Side-chain swaps in a nanobody against a Fusobacterium PH domain protein

The target is a PH domain-containing protein from Fusobacterium, and the sequence used here may be just one domain of it.

Target sequence: MSIPAELLNIVFVEELKATPPEIEKMLVNGERVIASFKSLRDIGAITNKRIIYFNKQGLIGKKIEAYSIPLRSIDMFSSENAGIIDFTTEFQLWTKVGVMKMSFPKKVDVHNIIRAFSEYIL

Starting nanobody sequence: QVQLQESGGGLVQAGGSLRLSCAASGNSIKDLALGWYRQAPGKEREFVAGIRLDEIRYADSVKGRFTISRDNAKNTVYLQMNSLKPEDTAVYYCAALDLLTNRKYWGQGTQVTVSS

The site on the target combines strand residues, including N9, V11 and V13, with loops carrying L40 and R41, the largely hydrophobic stretch I84, I85, D86 and F87, and the basic pair K106 and K107. Numbering is sequential along each chain and follows no antibody scheme.

At the start, the nanobody's CDR1 touches target L40, its CDR2 lies against V13, D86 and F87, and its CDR3 reaches the strand residues, L40, R41, I84 and I85. Its framework residues Y37, F47 and W106 gather around target I84 to D86. All structures and binding changes here are computed predictions, not laboratory measurements. Each variant is made from, and compared with, the best design so far, called the parent.

1. When L53V/E55W is modeled, the complex is greatly destabilized. In the parent's CDR2, L53 rests on target V13 and E55 on target F87. The swaps shorten one side chain and replace an acid with a bulky ring, but the variant cannot be placed reliably, so neither can be singled out. The starting design remains the parent.

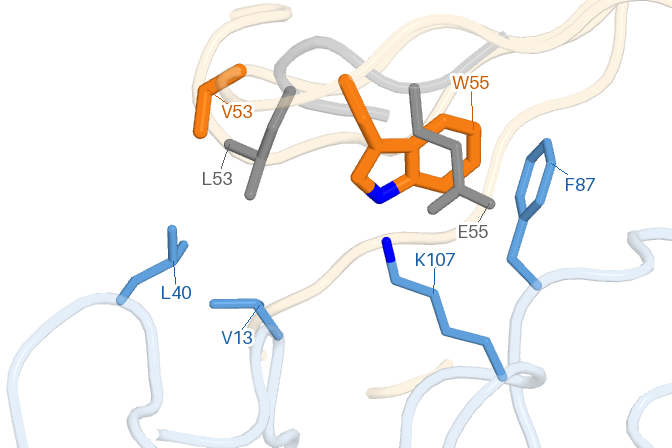
L53V/E55W near target V13, L40, F87 and K107, with old side chains in gray, new ones in orange and target residues in blue. Dashes in these pictures mark polar contacts in a single prediction; the text follows the consensus of the predictions, so the two can differ.

2. For G50L, the predicted outcome is a loss of affinity. This CDR2 glycine only grazes target I85 and F87. Leucine could add hydrophobic contact, but it may not fit among its present neighbors, and there is no dependable pose to check. The swap is dropped.

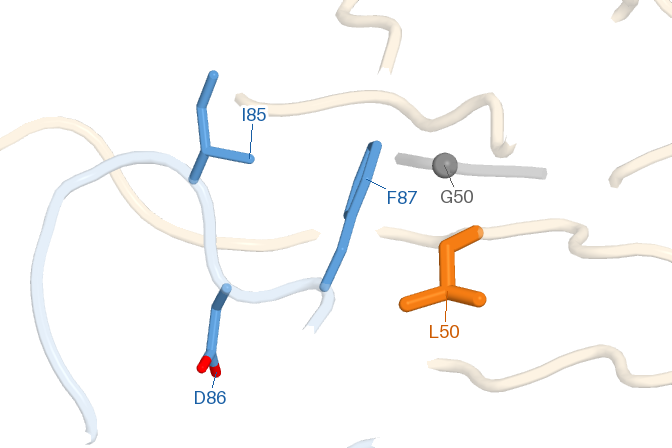
G50L beside target I85, D86 and F87.

3. E55W/T101H in the binder is predicted to weaken binding sharply, and is set aside. The parent's E55 lies against target F87, while T101 in CDR3 hardly reaches target N9. The new contacts are uncertain. Two large losses now share E55W, which casts suspicion on tryptophan in this parent, although neither tests it alone.

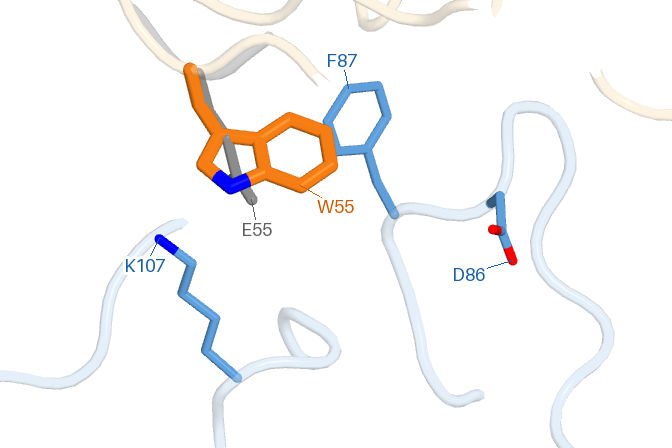
E55W, laid onto the parent's pose, with target D86, F87 and K107.

4. The A33F/L100Y variant is expected to be far less able to bind. A33 in CDR1 sits at the edge of target I85 and F87, and L100 in CDR3 leans on target L40 and R41. Either new ring could crowd the interface, but no reliable arrangement emerges to show which. The parent is unchanged.

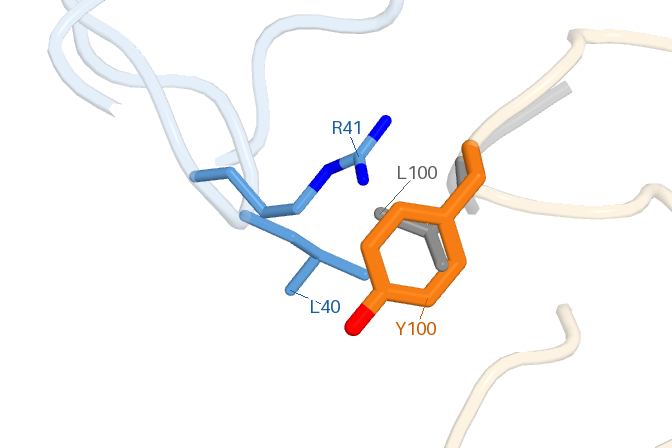
L100Y next to target L40 and R41.

5. When A96Y is modeled, the complex is destabilized. This CDR3 alanine makes only marginal contact with target I84 and I85. Tyrosine yields no convincing pose and is dropped. It may be too large, since a weak contact does not always mean there is space to fill.

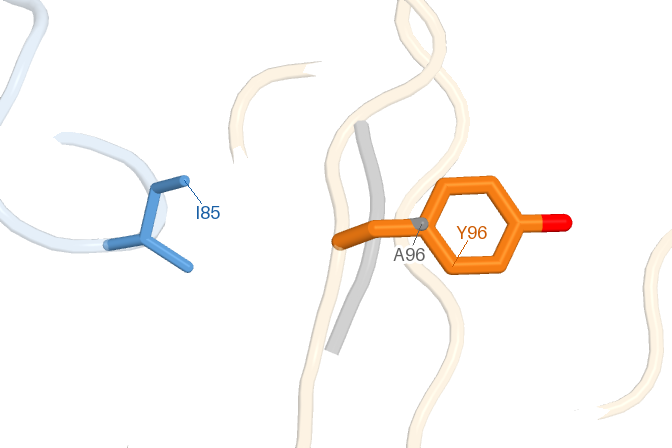
A96Y beside target I85.

6. For R52M/T101D, the predicted outcome is a gain of affinity. In CDR2, R52 hydrogen-bonds to the backbone of target V13 and touches V13 and F87, whereas M52 keeps only the F87 contact. Binder A95 also loses contact with target I85, and D101, like the threonine, only brushes target N9. These losses do not explain the gain, though an uncharged methionine plausibly suits this hydrophobic patch better than arginine. Both swaps enter the new parent.

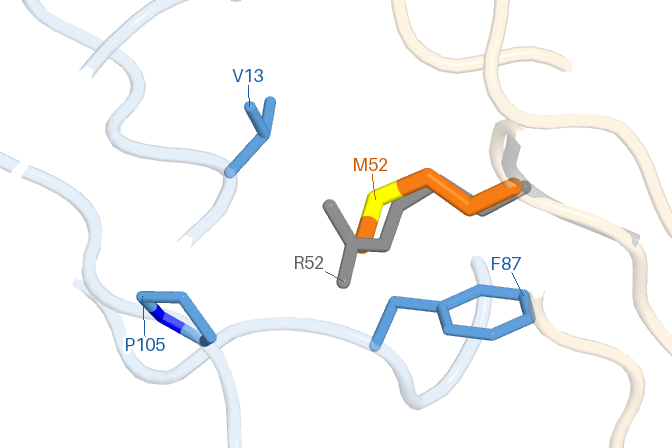
R52M among target V13, F87 and P105.

7. L34V/L53V in the binder leaves predicted binding about as it is. Position 34 in CDR1 goes from grazing target I85 and F87 to grazing F87 alone. L53 touches target V13 and L40 in this parent, while the shorter valine reaches only V13. The salt bridge that binder E55 now makes with target K107 also disappears, with no evident net cost. Neither swap is kept.

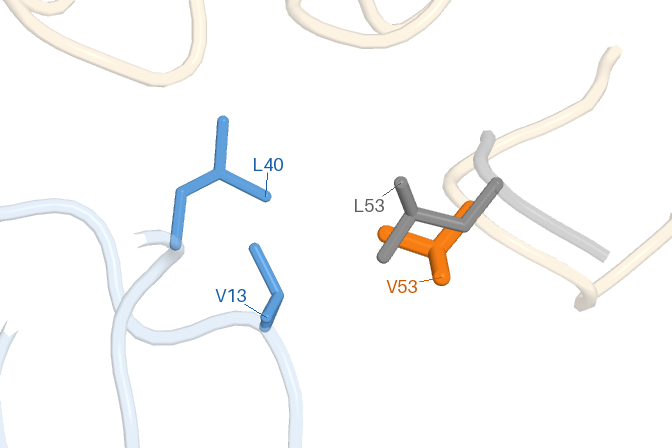
L53V with target V13 and L40.

8. The E55W variant is expected to be about as able to bind as its parent. Tryptophan keeps glutamate's contacts with target F87 and K107 but cannot form the salt bridge, so its broader surface may just offset the lost charge pairing. It is tolerated in this background, but the parent stays.

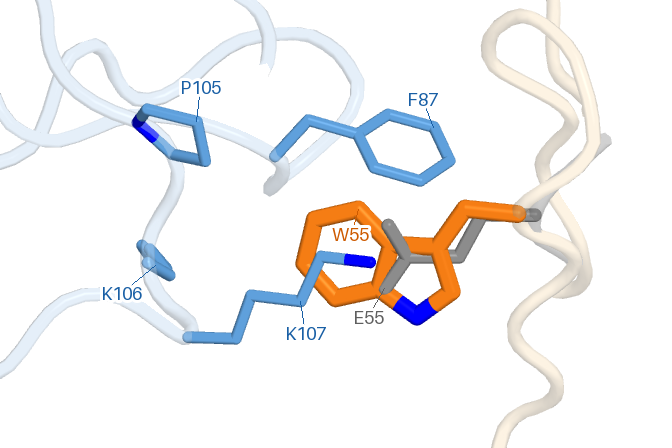
E55W with target F87, P105, K106 and K107.

9. When E55N/L100Y is modeled, the complex is destabilized. N55 makes a hydrogen bond to target K107 in place of glutamate's salt bridge and its packing on F87 and K107. Y100 holds on to target L40 and R41 and adds a hydrogen bond to R41, while binder D31 loses its contact with L40. The new hydrogen bonds apparently do not repay the losses, and the pair is dropped.

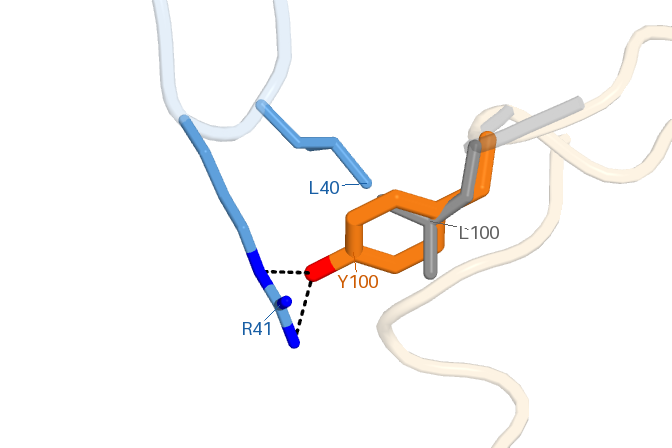
L100Y against target L40 and R41.

10. For A33W/L99V, the predicted outcome is a large loss of affinity. Tryptophan replaces the small alanine near target I85 and F87, and valine shortens the CDR3 leucine that rests on target V13. No trustworthy pose results, and the parent stands. Together with variant 4, this suggests that position 33 has little room for a ring, though a second swap clouds both cases.

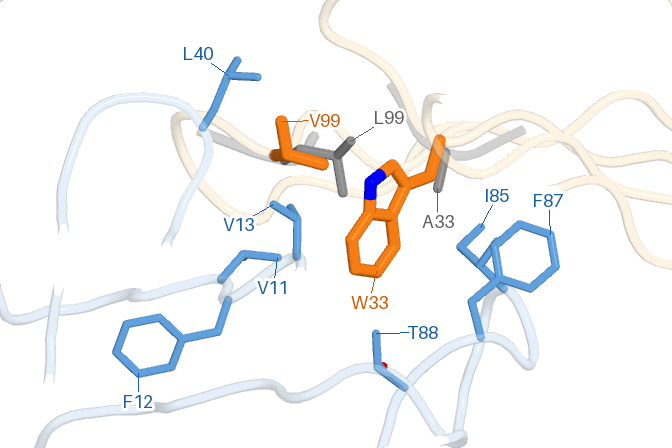
A33W/L99V with nearby target residues, including V13, L40, I85 and F87.

11. L99I in the binder is predicted to weaken binding. Leucine contacts target V13, whereas isoleucine shifts to V11 and L40. The two side chains are equal in size and similarly hydrophobic, so shape probably matters: branching nearer the backbone seems to spoil the fit against V13. L99 stays.

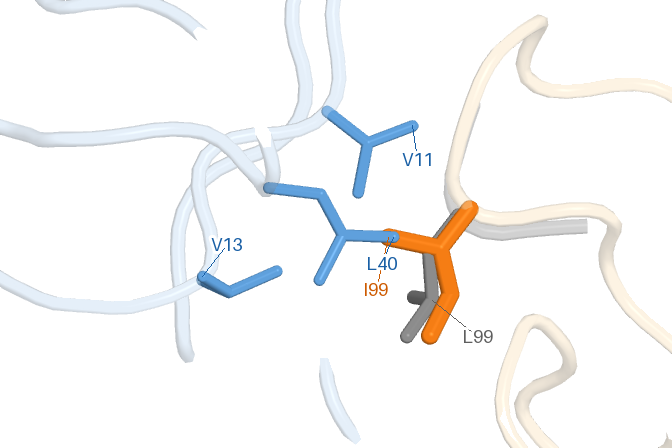
L99I among target V11, V13 and L40.

12. The E55G/N102R variant is expected to be much less able to bind. Glycine removes the side chain that touches target F87 and pairs with K107. In CDR3, N102 lies on target N9 and V11 and hydrogen-bonds to E90. Arginine could in principle pair with that acid, but may be too long for the space. The variant's placement is too uncertain to tell, and both swaps are discarded.

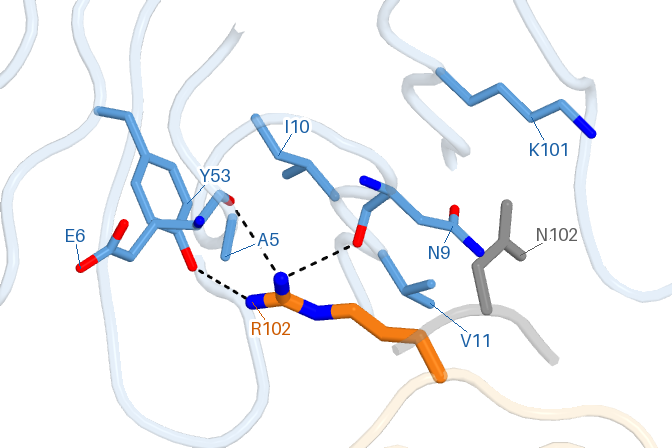
N102R with surrounding target residues, including E6, N9, V11 and K101.

13. When G50L/E55W is modeled, the complex is stabilized. L50 packs against target F87, which glycine scarcely reached, and W55 gives up F87 and the salt bridge to lie along target P105, K106 and K107. Proline rings and lysine carbon chains both offer suitable surfaces for tryptophan. Binder A33 and Y37 gain contact with F87, while M52 moves from F87 to P105. Binder Y37 loses its hydrogen bond to the target I85 backbone, and F47 loses contact with target D86. G50L alone was unfavorable in the starting design and E55W alone was neutral in this parent, so the two may cooperate, or leucine may depend on the earlier R52M/T101D. This variant becomes the parent.

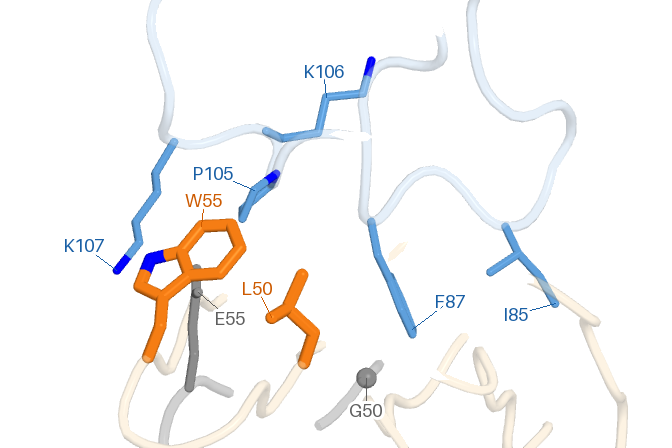
G50L/E55W with target I85, F87, P105, K106 and K107.

14. For L99Y/N102H, the predicted outcome is a steep loss of affinity. In the parent, L99 sits against target V13 and L40, and N102 against N9 and V11. With rings at both positions, no reliable complex is found, and the pair is dropped. As in variants 10 to 12, this part of CDR3 seems to need a close fit.

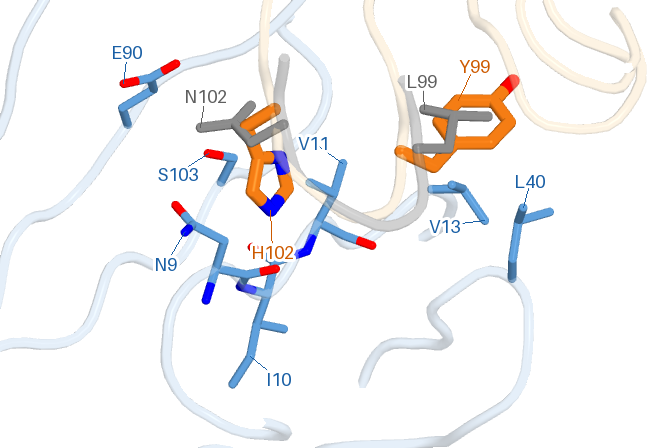
L99Y/N102H, laid onto the parent's pose, with target residues including N9, V11, V13, L40 and E90.

15. L53V in the binder is predicted to strengthen binding. Valine keeps target V13 and releases L40, while neighboring M52 regains contact with target F87. The smaller side chain may let CDR2 settle more closely. The same swap was part of a large loss in variant 1 and a neutral pair in variant 7, so its benefit may depend on the remodeled loop around it. V53 joins the parent.

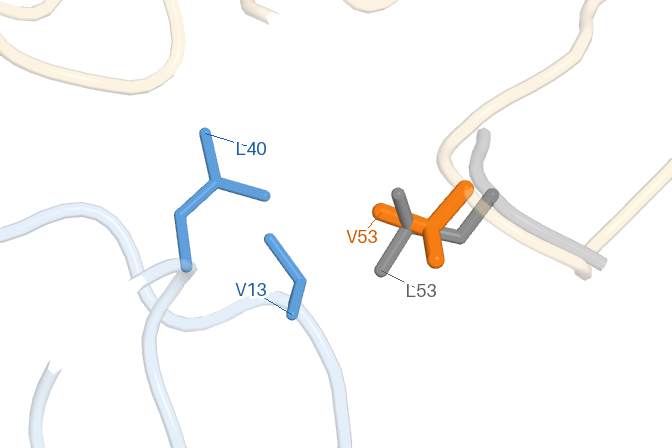
L53V beside target V13 and L40.

16. The L34V variant is expected to bind about as well as the parent. Both leucine and valine merely skim target F87, so this CDR1 side chain probably contributes little directly. L34 is retained.

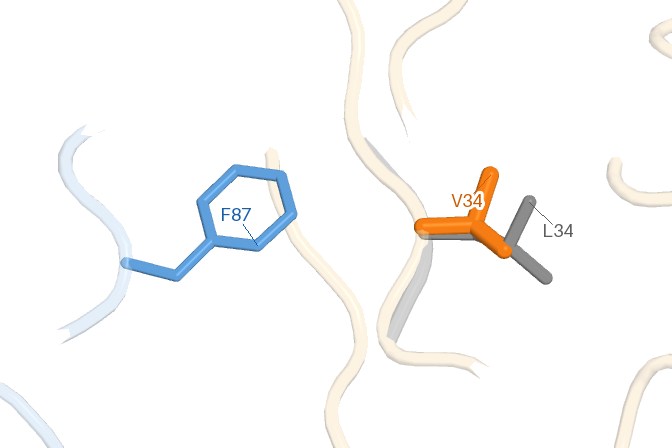
L34V near target F87.

17. When D101T is modeled, the complex is essentially unaffected. The swap restores the original threonine, and neither residue does more than brush target N9. This points to R52M as the likely source of the gain in variant 6, although the background has since changed. The parent keeps D101.

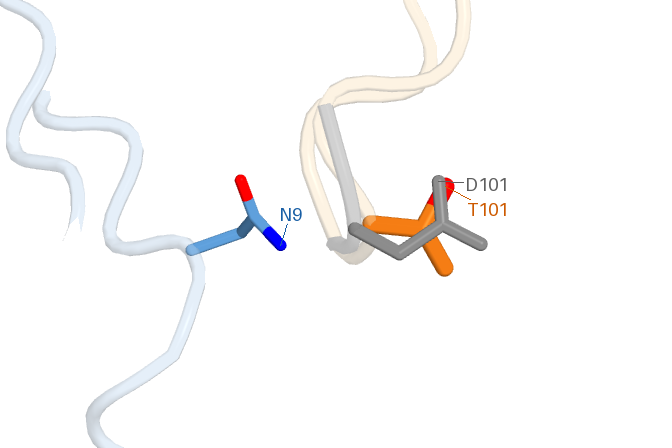
D101T near target N9.

The best design is variant 15, which carries G50L/R52M/L53V/E55W/T101D. It is predicted to bind far better than the starting nanobody, and its interface is modeled with confidence.

Final sequence: QVQLQESGGGLVQAGGSLRLSCAASGNSIKDLALGWYRQAPGKEREFVALIMVDWIRYADSVKGRFTISRDNAKNTVYLQMNSLKPEDTAVYYCAALDLLDNRKYWGQGTQVTVSS

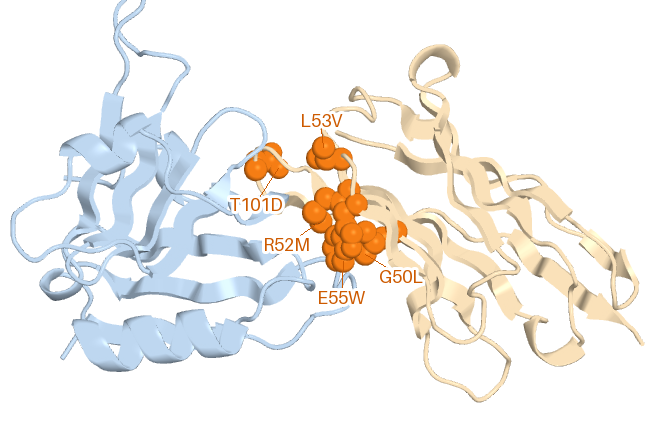
The final complex, with the target in pale blue, the binder in pale orange and side chains that differ from the start as orange spheres.

Against this target, the predictions favor a hydrophobic CDR2: leucine at 50 against target F87, flexible methionine at 52 spanning V13, F87 and P105, compact valine at 53 on V13, and tryptophan at 55 along P105 to K107. These are best treated as a set, since the swaps at 50, 53 and 55 all appear in unfavorable variants of the starting design. Binder A33, Y37 and L97 complete the packing around F87, and Y37 also hydrogen-bonds to target D86. Binder A95, K104 and W106 cover target I85, with W106 also on I84 and K104 forming a salt bridge to E90.

Elsewhere the predictions favor the original residues: leucine at 99 on target V13 and L40, leucine at 100 on L40 and R41, and asparagine at 102 on N9 and V11. Binder position 34 accepts leucine or valine, and 101 accepts threonine or aspartate. The clearest swaps to avoid are A96Y and L99I. Rings at 33, tyrosine at 99 or 100, and larger residues at 102 also look unfavorable, though that evidence comes only from paired swaps.